# Substitutions in a minibinder against flavodoxin/ferredoxin-NADP reductase

The target is the FAD-binding FR-type domain of Escherichia coli flavodoxin/ferredoxin-NADP reductase.

Target sequence: ADWVTGKVTKVQNWTDALFSLTVHAPVLPFTAGQFTKLGLEIDGERVQRAYSYVNSPDNPDLEFYLVTVPDGKLSPRLAALKPGDEVQVVSEAAGFFVLD

Starting binder sequence: GYEEVLEELLKSIEELNVSEEIKRRLKRLIRRMVRNSERYGLTPEDISQMGRNMIEPMKHGIPSEAFIAALANQ

Co-folded model of the target and the binder:
Amino acid sequence: ADWVTGKVTKVQNWTDALFSLTVHAPVLPFTAGQFTKLGLEIDGERVQRAYSYVNSPDNPDLEFYLVTVPDGKLSPRLAALKPGDEVQVVSEAAGFFVLD
Amino acid sequence: GYEEVLEELLKSIEELNVSEEIKRRLKRLIRRMVRNSERYGLTPEDISQMGRNMIEPMKHGIPSEAFIAALANQ
């Protein structure tokens, strides 16, 4: 899979455990309901997890809802990102909710 | 494993304060994720995270328009 570098542009906290990230990244076109993977380098290795796009496909502001998992390797680190920070995004989406 | 994640997510969906139609569509989606996990390279942790990310916003009335539209057409 081809990874591209995304830049966090906004962080919105909804609850103690739920937040969203807005990211700009040169991803390939996708359809509503598809997902990608987000990744960070942690201790010299890329740690990744699947996240569904919540933005419409024609909106360049990529958005993801994230529930923080206390024992998770990635979600607590994603919760610590701030505008201007980088995150890796898989360029090609996959998924189950494919609208024709 | 996958079976434990599936059971946890199905239980969480049943507890949502949403219509039975929405619960049915969410359950169908979660089962599809598990069934297609090898094809899409999804680990149990991926499915758990994606499921939580879909369910938690619904508990608080903030599902995205794109997500709602996709559920309606599955």
């Amino acid at each position: 899979a081809d990874w591209v570098t995304g830049k966090v542009t906004k962080v919105q906290n909804w609850t103690d455990a739920l937040f969203s990230l807005t990211v700009h990244a040169p991803v390939l076109p996708f359809t509503a309901g598809q997902f990608t993977k987000l990744g960070l380098e942690i201790d010299g290795e890329r740690v990744q997890r699947a996240y569904s796009y919540v933005n419409s496909p024609d909106n360049p502001d990529l958005e993801f809802y994230l529930v923080t998992v206390p024992d998770g390797k990635l979600s607590p680190r994603l919760a610590a990102l701030k505008p201007g920070d980088e995150v890796q995004v898989v360029s090609e989406a996959a998924g189950f909710f494919v609208l024709d | 494993g996958y079976e434990e994640v599936l059971e946890e997510l199905l239980k969480s969906i049943e507890e949502l304060n949403v219509s039975e139609e929405i619960k049915r569509r969410l359950k169908r989606l979660i089962r599809r994720m598990v069934r297609n996990s090898e094809r899409y390279g999804l680990t149990p942790e991926d499915i758990s995270q994606m499921g939580r990310n879909m369910i938690e916003p619904m508990k608080h009335g903030i599902p995205s328009e794109a997500f709602i539209a996709a559920l309606a057409n599955q």

All structures, and all judgments of stronger, weaker or unchanged binding, are computed rather than measured.

## Design 1: L42W and D46W

Should the binder carry L42W and D46W, its predicted affinity falls sharply. Originally, loop residue Leu42 rests on target Phe35, while Asp46 in helix 3 forms a salt bridge with target Arg49 and hydrogen-bonds to the target Ala50 backbone. The variant cannot be placed reliably, perhaps because of the added bulk and lost charge. The starting binder remains the template, the best design so far.

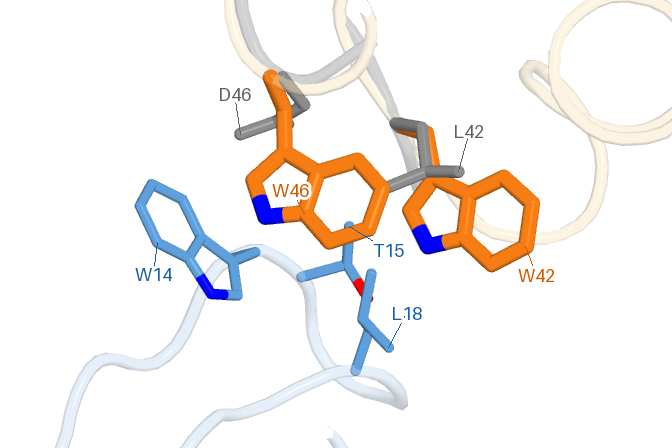
L42W and D46W, with the old binder overlaid on the new pose: old side chains gray, new ones orange, and target Trp14, Thr15 and Leu18 blue. Each close-up shows one of several predicted models, with close polar atoms joined by dashes; only those that persist from model to model count as bonds in the text.

## Design 2: N36Y and E65Y

The binder carrying N36Y and E65Y is predicted to outperform the template. Position 36 in helix 2 trades target Phe96 for Asp100. In helix 4, the new tyrosine reaches target Ser56, whereas Glu65 had no lasting partner, and binder Ala66 gains a backbone hydrogen bond to target Val54. Better seating of helix 4 may explain the gain, though neither substitution is isolated. Both carry forward.

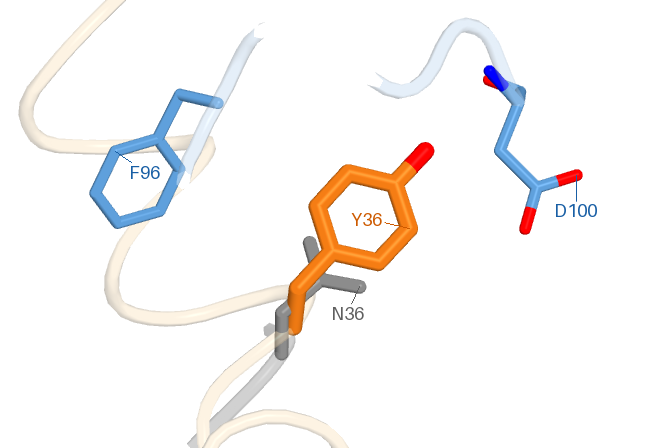
N36Y with target Phe96 and Asp100.

## Design 3: T43E and Q49A

Against the template, the T43E and Q49A variant ties on predicted affinity. Loop position 43 exchanges a hydrogen bond to target Arg49 for a salt bridge. Binder Ala49 still touches that arginine but loses the glutamine's contacts with target Tyr51 and the Val67 backbone. Gain and loss may cancel, and the template stays.

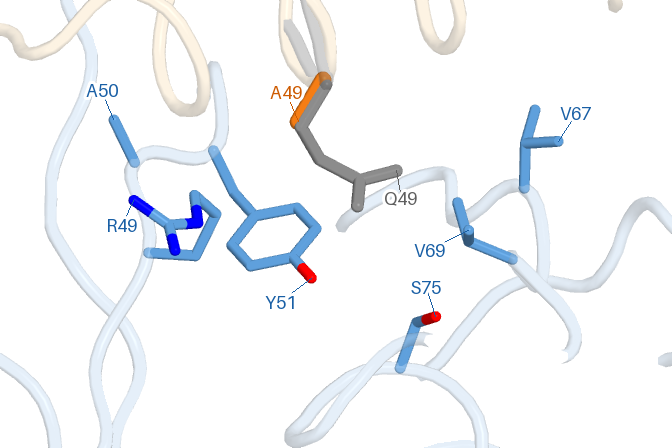
Q49A with target Arg49, Tyr51 and Val67.

## Design 4: R52V and E56L

With R52V and E56L, the binder is expected to bind much less tightly. Both original helix 3 residues lie against target Val67. Binder Val52 only grazes it, and Leu56 retains just target Leu18. Side-chain reach may matter more here than hydrophobicity. Neither substitution is kept.

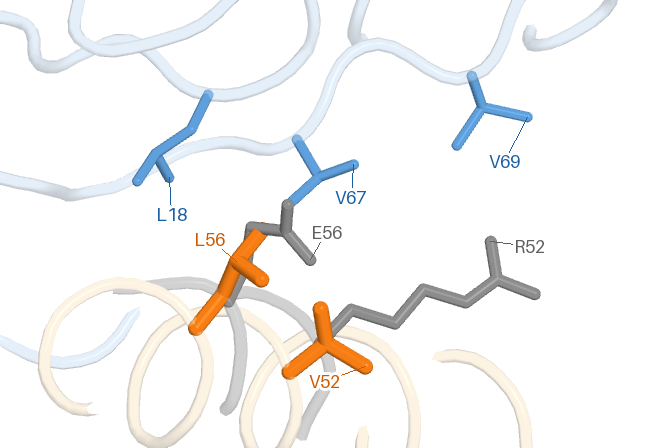
R52V and E56L with target Leu18, Val67 and Val69.

## Design 5: F67Y and A70M

Relative to the template, F67Y and A70M seem to leave modelled complex formation unaffected. In helix 4, Met70 reaches target Gly33 and Phe97, where alanine only brushed Gly33. However, binder Tyr67 loses target Ser52, and the backbone bond to target Val54 disappears, possibly offsetting the added packing. The template is unchanged.

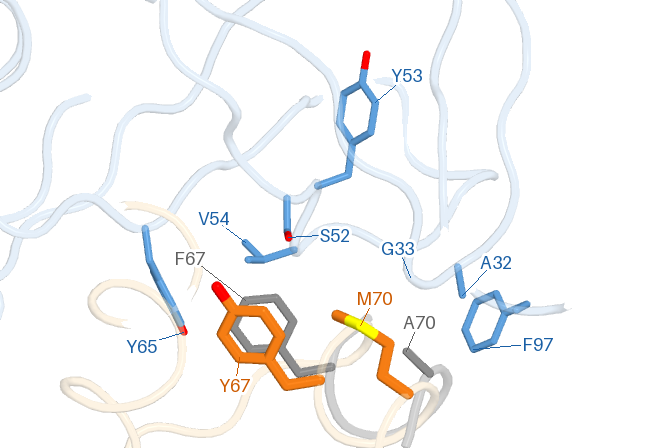
F67Y and A70M with target Gly33, Ser52, Val54 and Phe97.

## Design 6: Q49I and R52W

The model's verdict on Q49I and R52W is impaired binding. Binder Ile49 keeps target Arg49 but loses Tyr51 and the hydrogen bond to the Val67 backbone, while binder Trp52 hardly reaches target Val67. Design 3 tolerates the same losses at position 49, so suspicion falls on the tryptophan or on isoleucine's branched shape. Both are dropped.

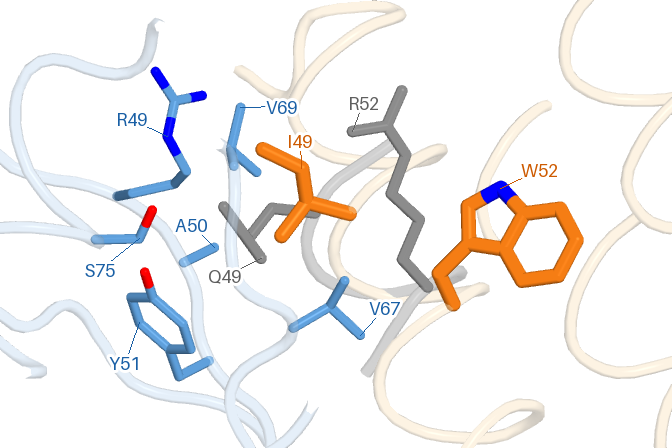
Q49I and R52W with target Arg49, Tyr51 and Val67.

## Design 7: R52L and N53F

Should the binder carry R52L and N53F, its predicted affinity drops steeply. Asn53 in helix 3 hydrogen-bonds to the target backbone at Tyr65 and Val67. Phenylalanine contacts the same strand without those bonds, and binder Leu52 has no stable partner. Contacts with target Lys37 and Arg49 also disappear, suggesting a displaced helix. The template stands.

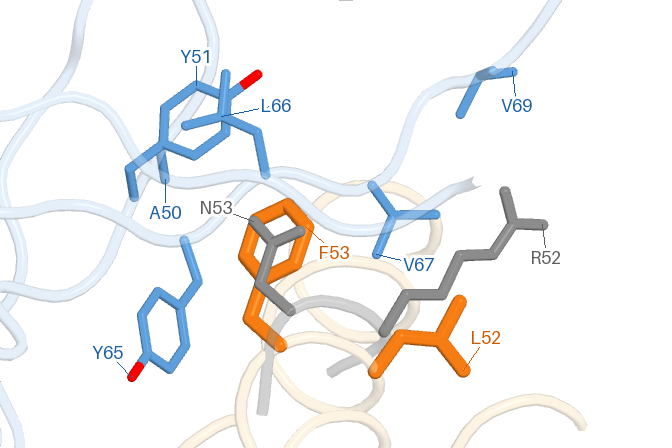
R52L and N53F with target Tyr51, Tyr65, Leu66 and Val67.

## Design 8: Y65K and A66W

The binder carrying Y65K and A66W matches the template in predicted binding. Its Trp66 spreads over target Ala32, Asn55, Ser56 and Pro57, hydrogen-bonding to the Asn55 backbone. The bond to target Val54 is lost, however, and binder Lys65 gives up target Ser56. This looks like an even exchange, and neither is retained.

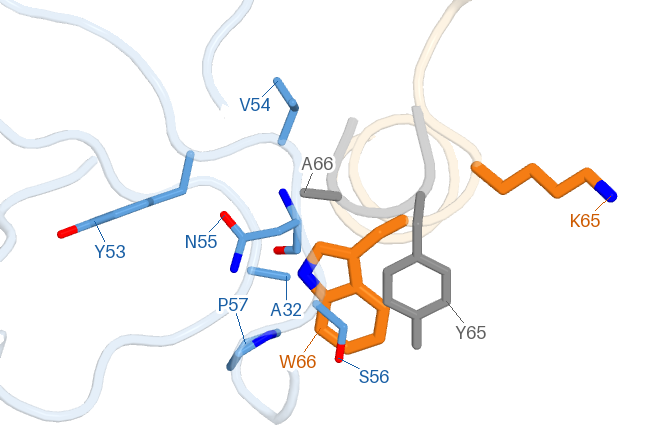
Y65K and A66W with target Ala32, Asn55, Ser56 and Pro57.

## Design 9: R25K and M50L

Against the template, the R25K and M50L variant draws level on computed affinity. Position 25 in helix 2 makes no lasting target contact with either side chain. Leu50 in helix 3 keeps target Phe35 and Ala50 and adds Tyr51 and Ser52, but binder Phe67 loses target Val54 and Tyr65, perhaps cancelling the benefit. The template stays.

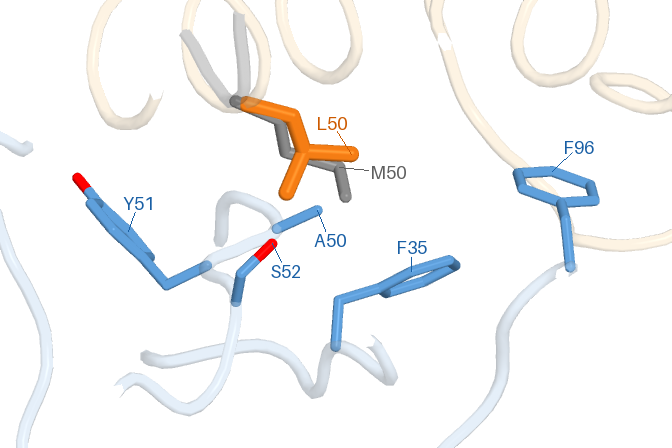
M50L with target Phe35, Ala50, Tyr51 and Ser52.

## Design 10: M50L and A66G

With M50L and A66G, the binder is expected to bind more tightly. Its Leu50 again adds target Tyr51 and Ser52. Binder Gly66 gives up packing against target Val54 but preserves their backbone bond, and binder Tyr65 gains target Ala32. Comparison with design 9 suggests that the glycine matters, alone or with the leucine, perhaps by letting helix 4 settle closer. Both enter the template.

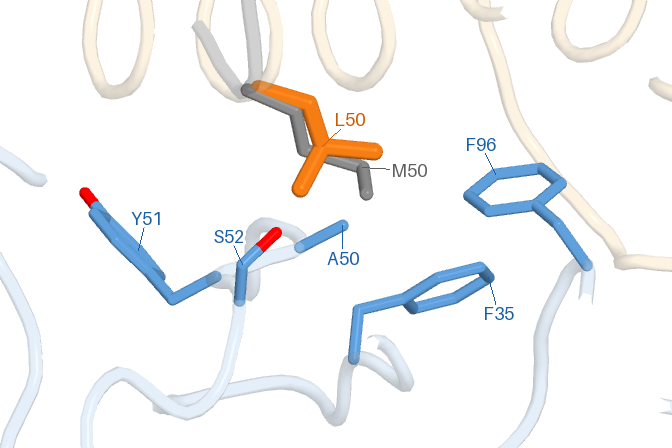
M50L with target Phe35, Tyr51, Ser52 and Phe96.

## Design 11: L29I and I62L

Relative to the template, L29I and I62L are predicted to favor complex formation. Position 29 in helix 2 shifts from target Phe96 to Phe97, while loop residue Leu62 keeps target Trp14 and Tyr65. The binder's own Tyr65 gains target Pro57. Altered branching may fit these aromatic surfaces better, though the contacts do not settle the cause. Both carry forward.

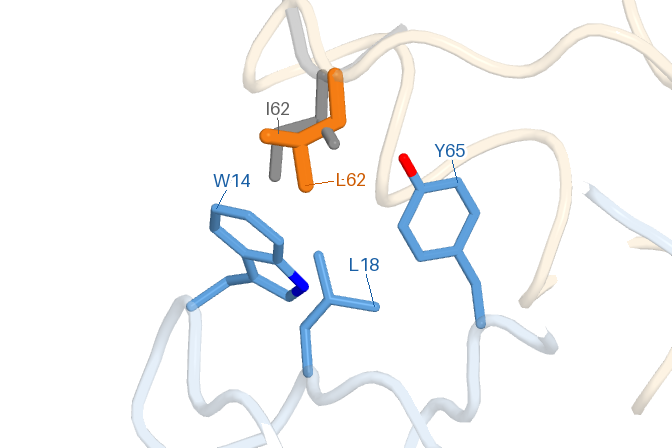
I62L with target Trp14, Leu18 and Tyr65.

## Design 12: Y36K and E45N

For Y36K and E45N, the model reports essentially unaltered binding. Binder Lys36 replaces a hydrogen bond to target Asp100 with a salt bridge, and Asn45 in helix 3 leans on target Arg49 as glutamate did. Each apparently fills its predecessor's role. Neither is adopted.

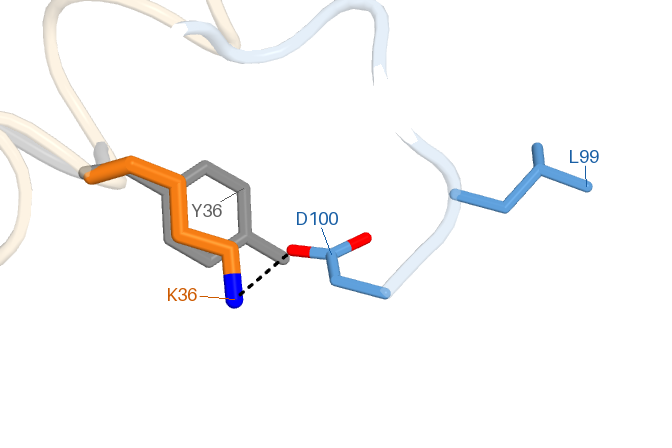
Y36K with target Leu99 and Asp100.

## Design 13: R32D and N53A

Should the binder carry R32D and N53A, its predicted affinity holds steady. Asp32 in helix 2 loses the arginine's hydrogen bond to the target Leu99 backbone. Binder Ala53 loses both bonds to the target backbone and touches only target Tyr65. Those bonds appear dispensable here, although new contacts from binder Tyr40 to target Phe97 and Leu99 may compensate. The template is unchanged.

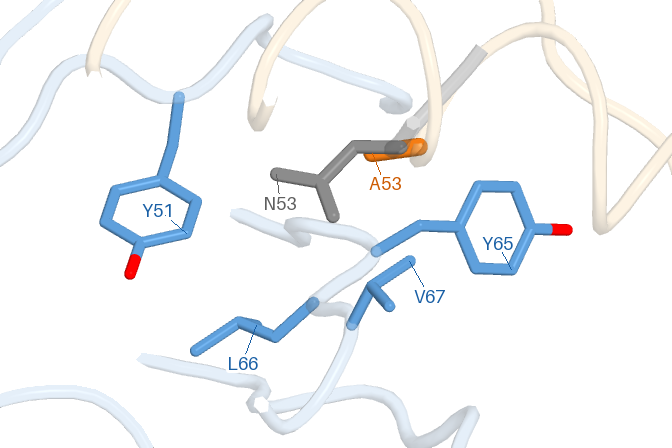
N53A with target Tyr51, Tyr65, Leu66 and Val67.

## Design 14: P63T and Q74Y

The binder carrying P63T and Q74Y is predicted to underperform the template by a wide margin. Its Thr63 keeps the backbone bond to target Tyr65, and its terminal residue goes from skimming target Phe97 to contacting Leu99. Binder Gly66 loses its bond to target Val54, and binder Phe67 leaves target Tyr65. Proline's rigidity may help position helix 4, but the tyrosine could also be responsible. Both are dropped.

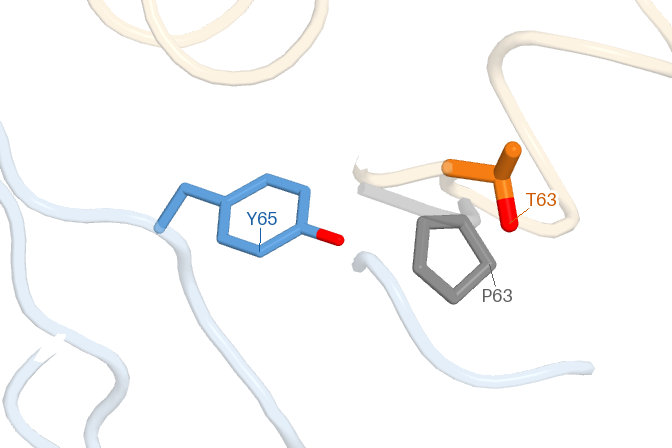
P63T with target Tyr65.

## Design 15: M33L and N53W

Against the template, the M33L and N53W variant loses heavily on predicted affinity. In the template, Met33 lies on target Phe97 and Asn53 bonds to the target backbone. The variant has no reliable placement, so its contacts offer no explanation, though tryptophan is plausibly too large for position 53. The template stands.

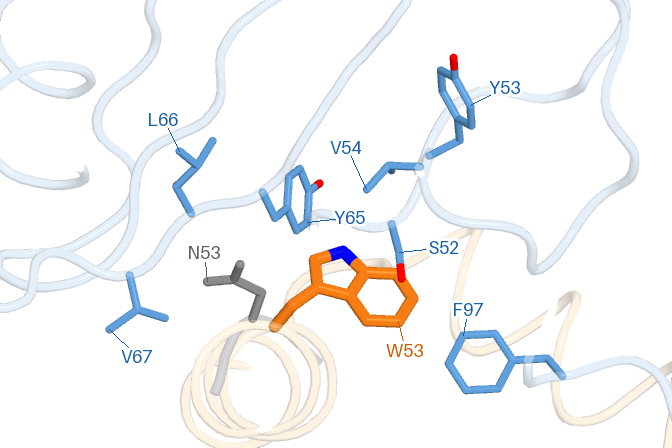
N53W with target Ser52, Tyr65, Leu66 and Val67.

## Design 16: M33V and N73Y

With M33V and N73Y, the binder is expected to bind about as tightly. Position 33 in helix 2 moves from target Phe97 to Phe96, while Tyr73 in helix 4 covers Phe97, which asparagine scarcely reached. The aromatic patch stays engaged, which may explain the tie. Neither is kept.

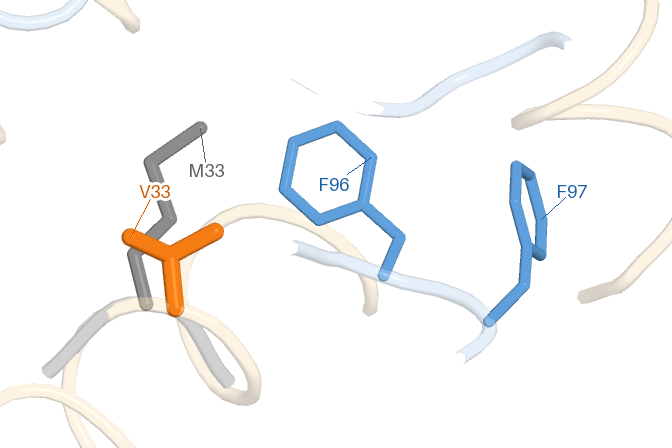
M33V with target Phe96 and Phe97.

## Design 17: L50M and N53M

Relative to the template, L50M and N53M seem to strongly disfavor modelled complex formation. Binder Met50 loses target Tyr51 and Ser52 while gaining Phe96. Binder Met53 touches target Leu18, Tyr65, Leu66 and Val67 but forms no backbone bonds. Earlier templates accommodate Met50, so crowding at position 53 is the likelier cause. Both are rejected.

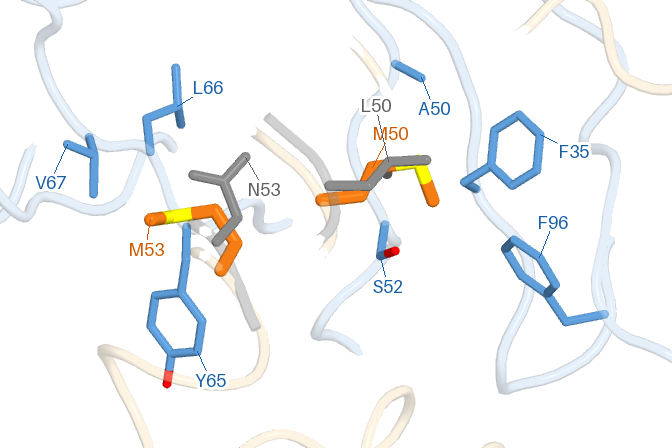
L50M and N53M with target Phe35, Ser52, Tyr65 and Val67.

## Design 18: R52Y and N53F

For R52Y and N53F, the model indicates greatly impaired binding. Binder Tyr52 maintains contact with target Val67, and Phe53 touches a broader target surface, including Leu18, but lacks the asparagine's hydrogen bonds. Binder Asp46 loses its salt bridge to target Lys37 and its packing against Arg49. As in design 7, bulk may push helix 3 out of place. Neither is retained.

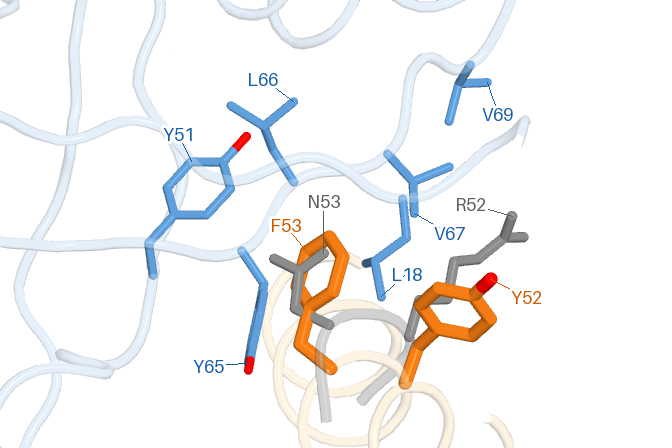
R52Y and N53F with target Leu18, Tyr51, Tyr65 and Val67.

## The final binder and what the target wants

Design 11 is the best overall. It carries L29I, N36Y, M50L, I62L, E65Y and A66G, has a confidently modelled interface, and is predicted to bind far better than the starting binder.

Final sequence: GYEEVLEELLKSIEELNVSEEIKRRLKRIIRRMVRYSERYGLTPEDISQLGRNMIEPMKHGLPSYGFIAALANQ

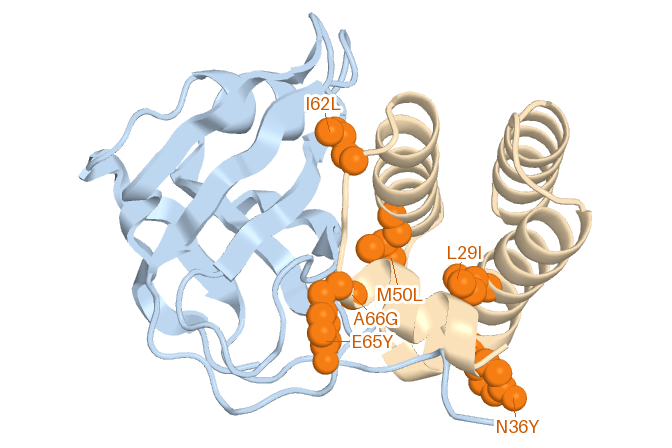
The final complex, with the target pale blue, the binder pale orange and the substituted side chains as orange spheres.

The predictions favor an interface centered on binder helix 3. An acidic Asp46 pairs with target Lys37 and Arg49, and an aliphatic Leu50 covers target Phe35, Ala50, Tyr51 and Ser52. Long side chains at binder positions 52 and 56 reach target Val67. Position 53 appears to need a compact residue: asparagine bonds to the target backbone, and alanine is tolerated in the one pairing tried.

On one flank, the models favor hydrophobic binder residues at 29 and 33 against target Phe96 or Phe97, and a hydrogen-bond donor or cation at 36 for target Asp100. On the other, they favor binder Leu62 against target Trp14, followed by Pro63, an aromatic residue at 65 and glycine at 66, with backbone bonds to target Val54.

The predictions disfavor every design with phenylalanine, tryptophan or methionine at binder position 53, and every design replacing Arg52, as well as the pairs L42W with D46W and P63T with Q74Y. Because all substitutions come in pairs, these preferences at single positions remain inferences.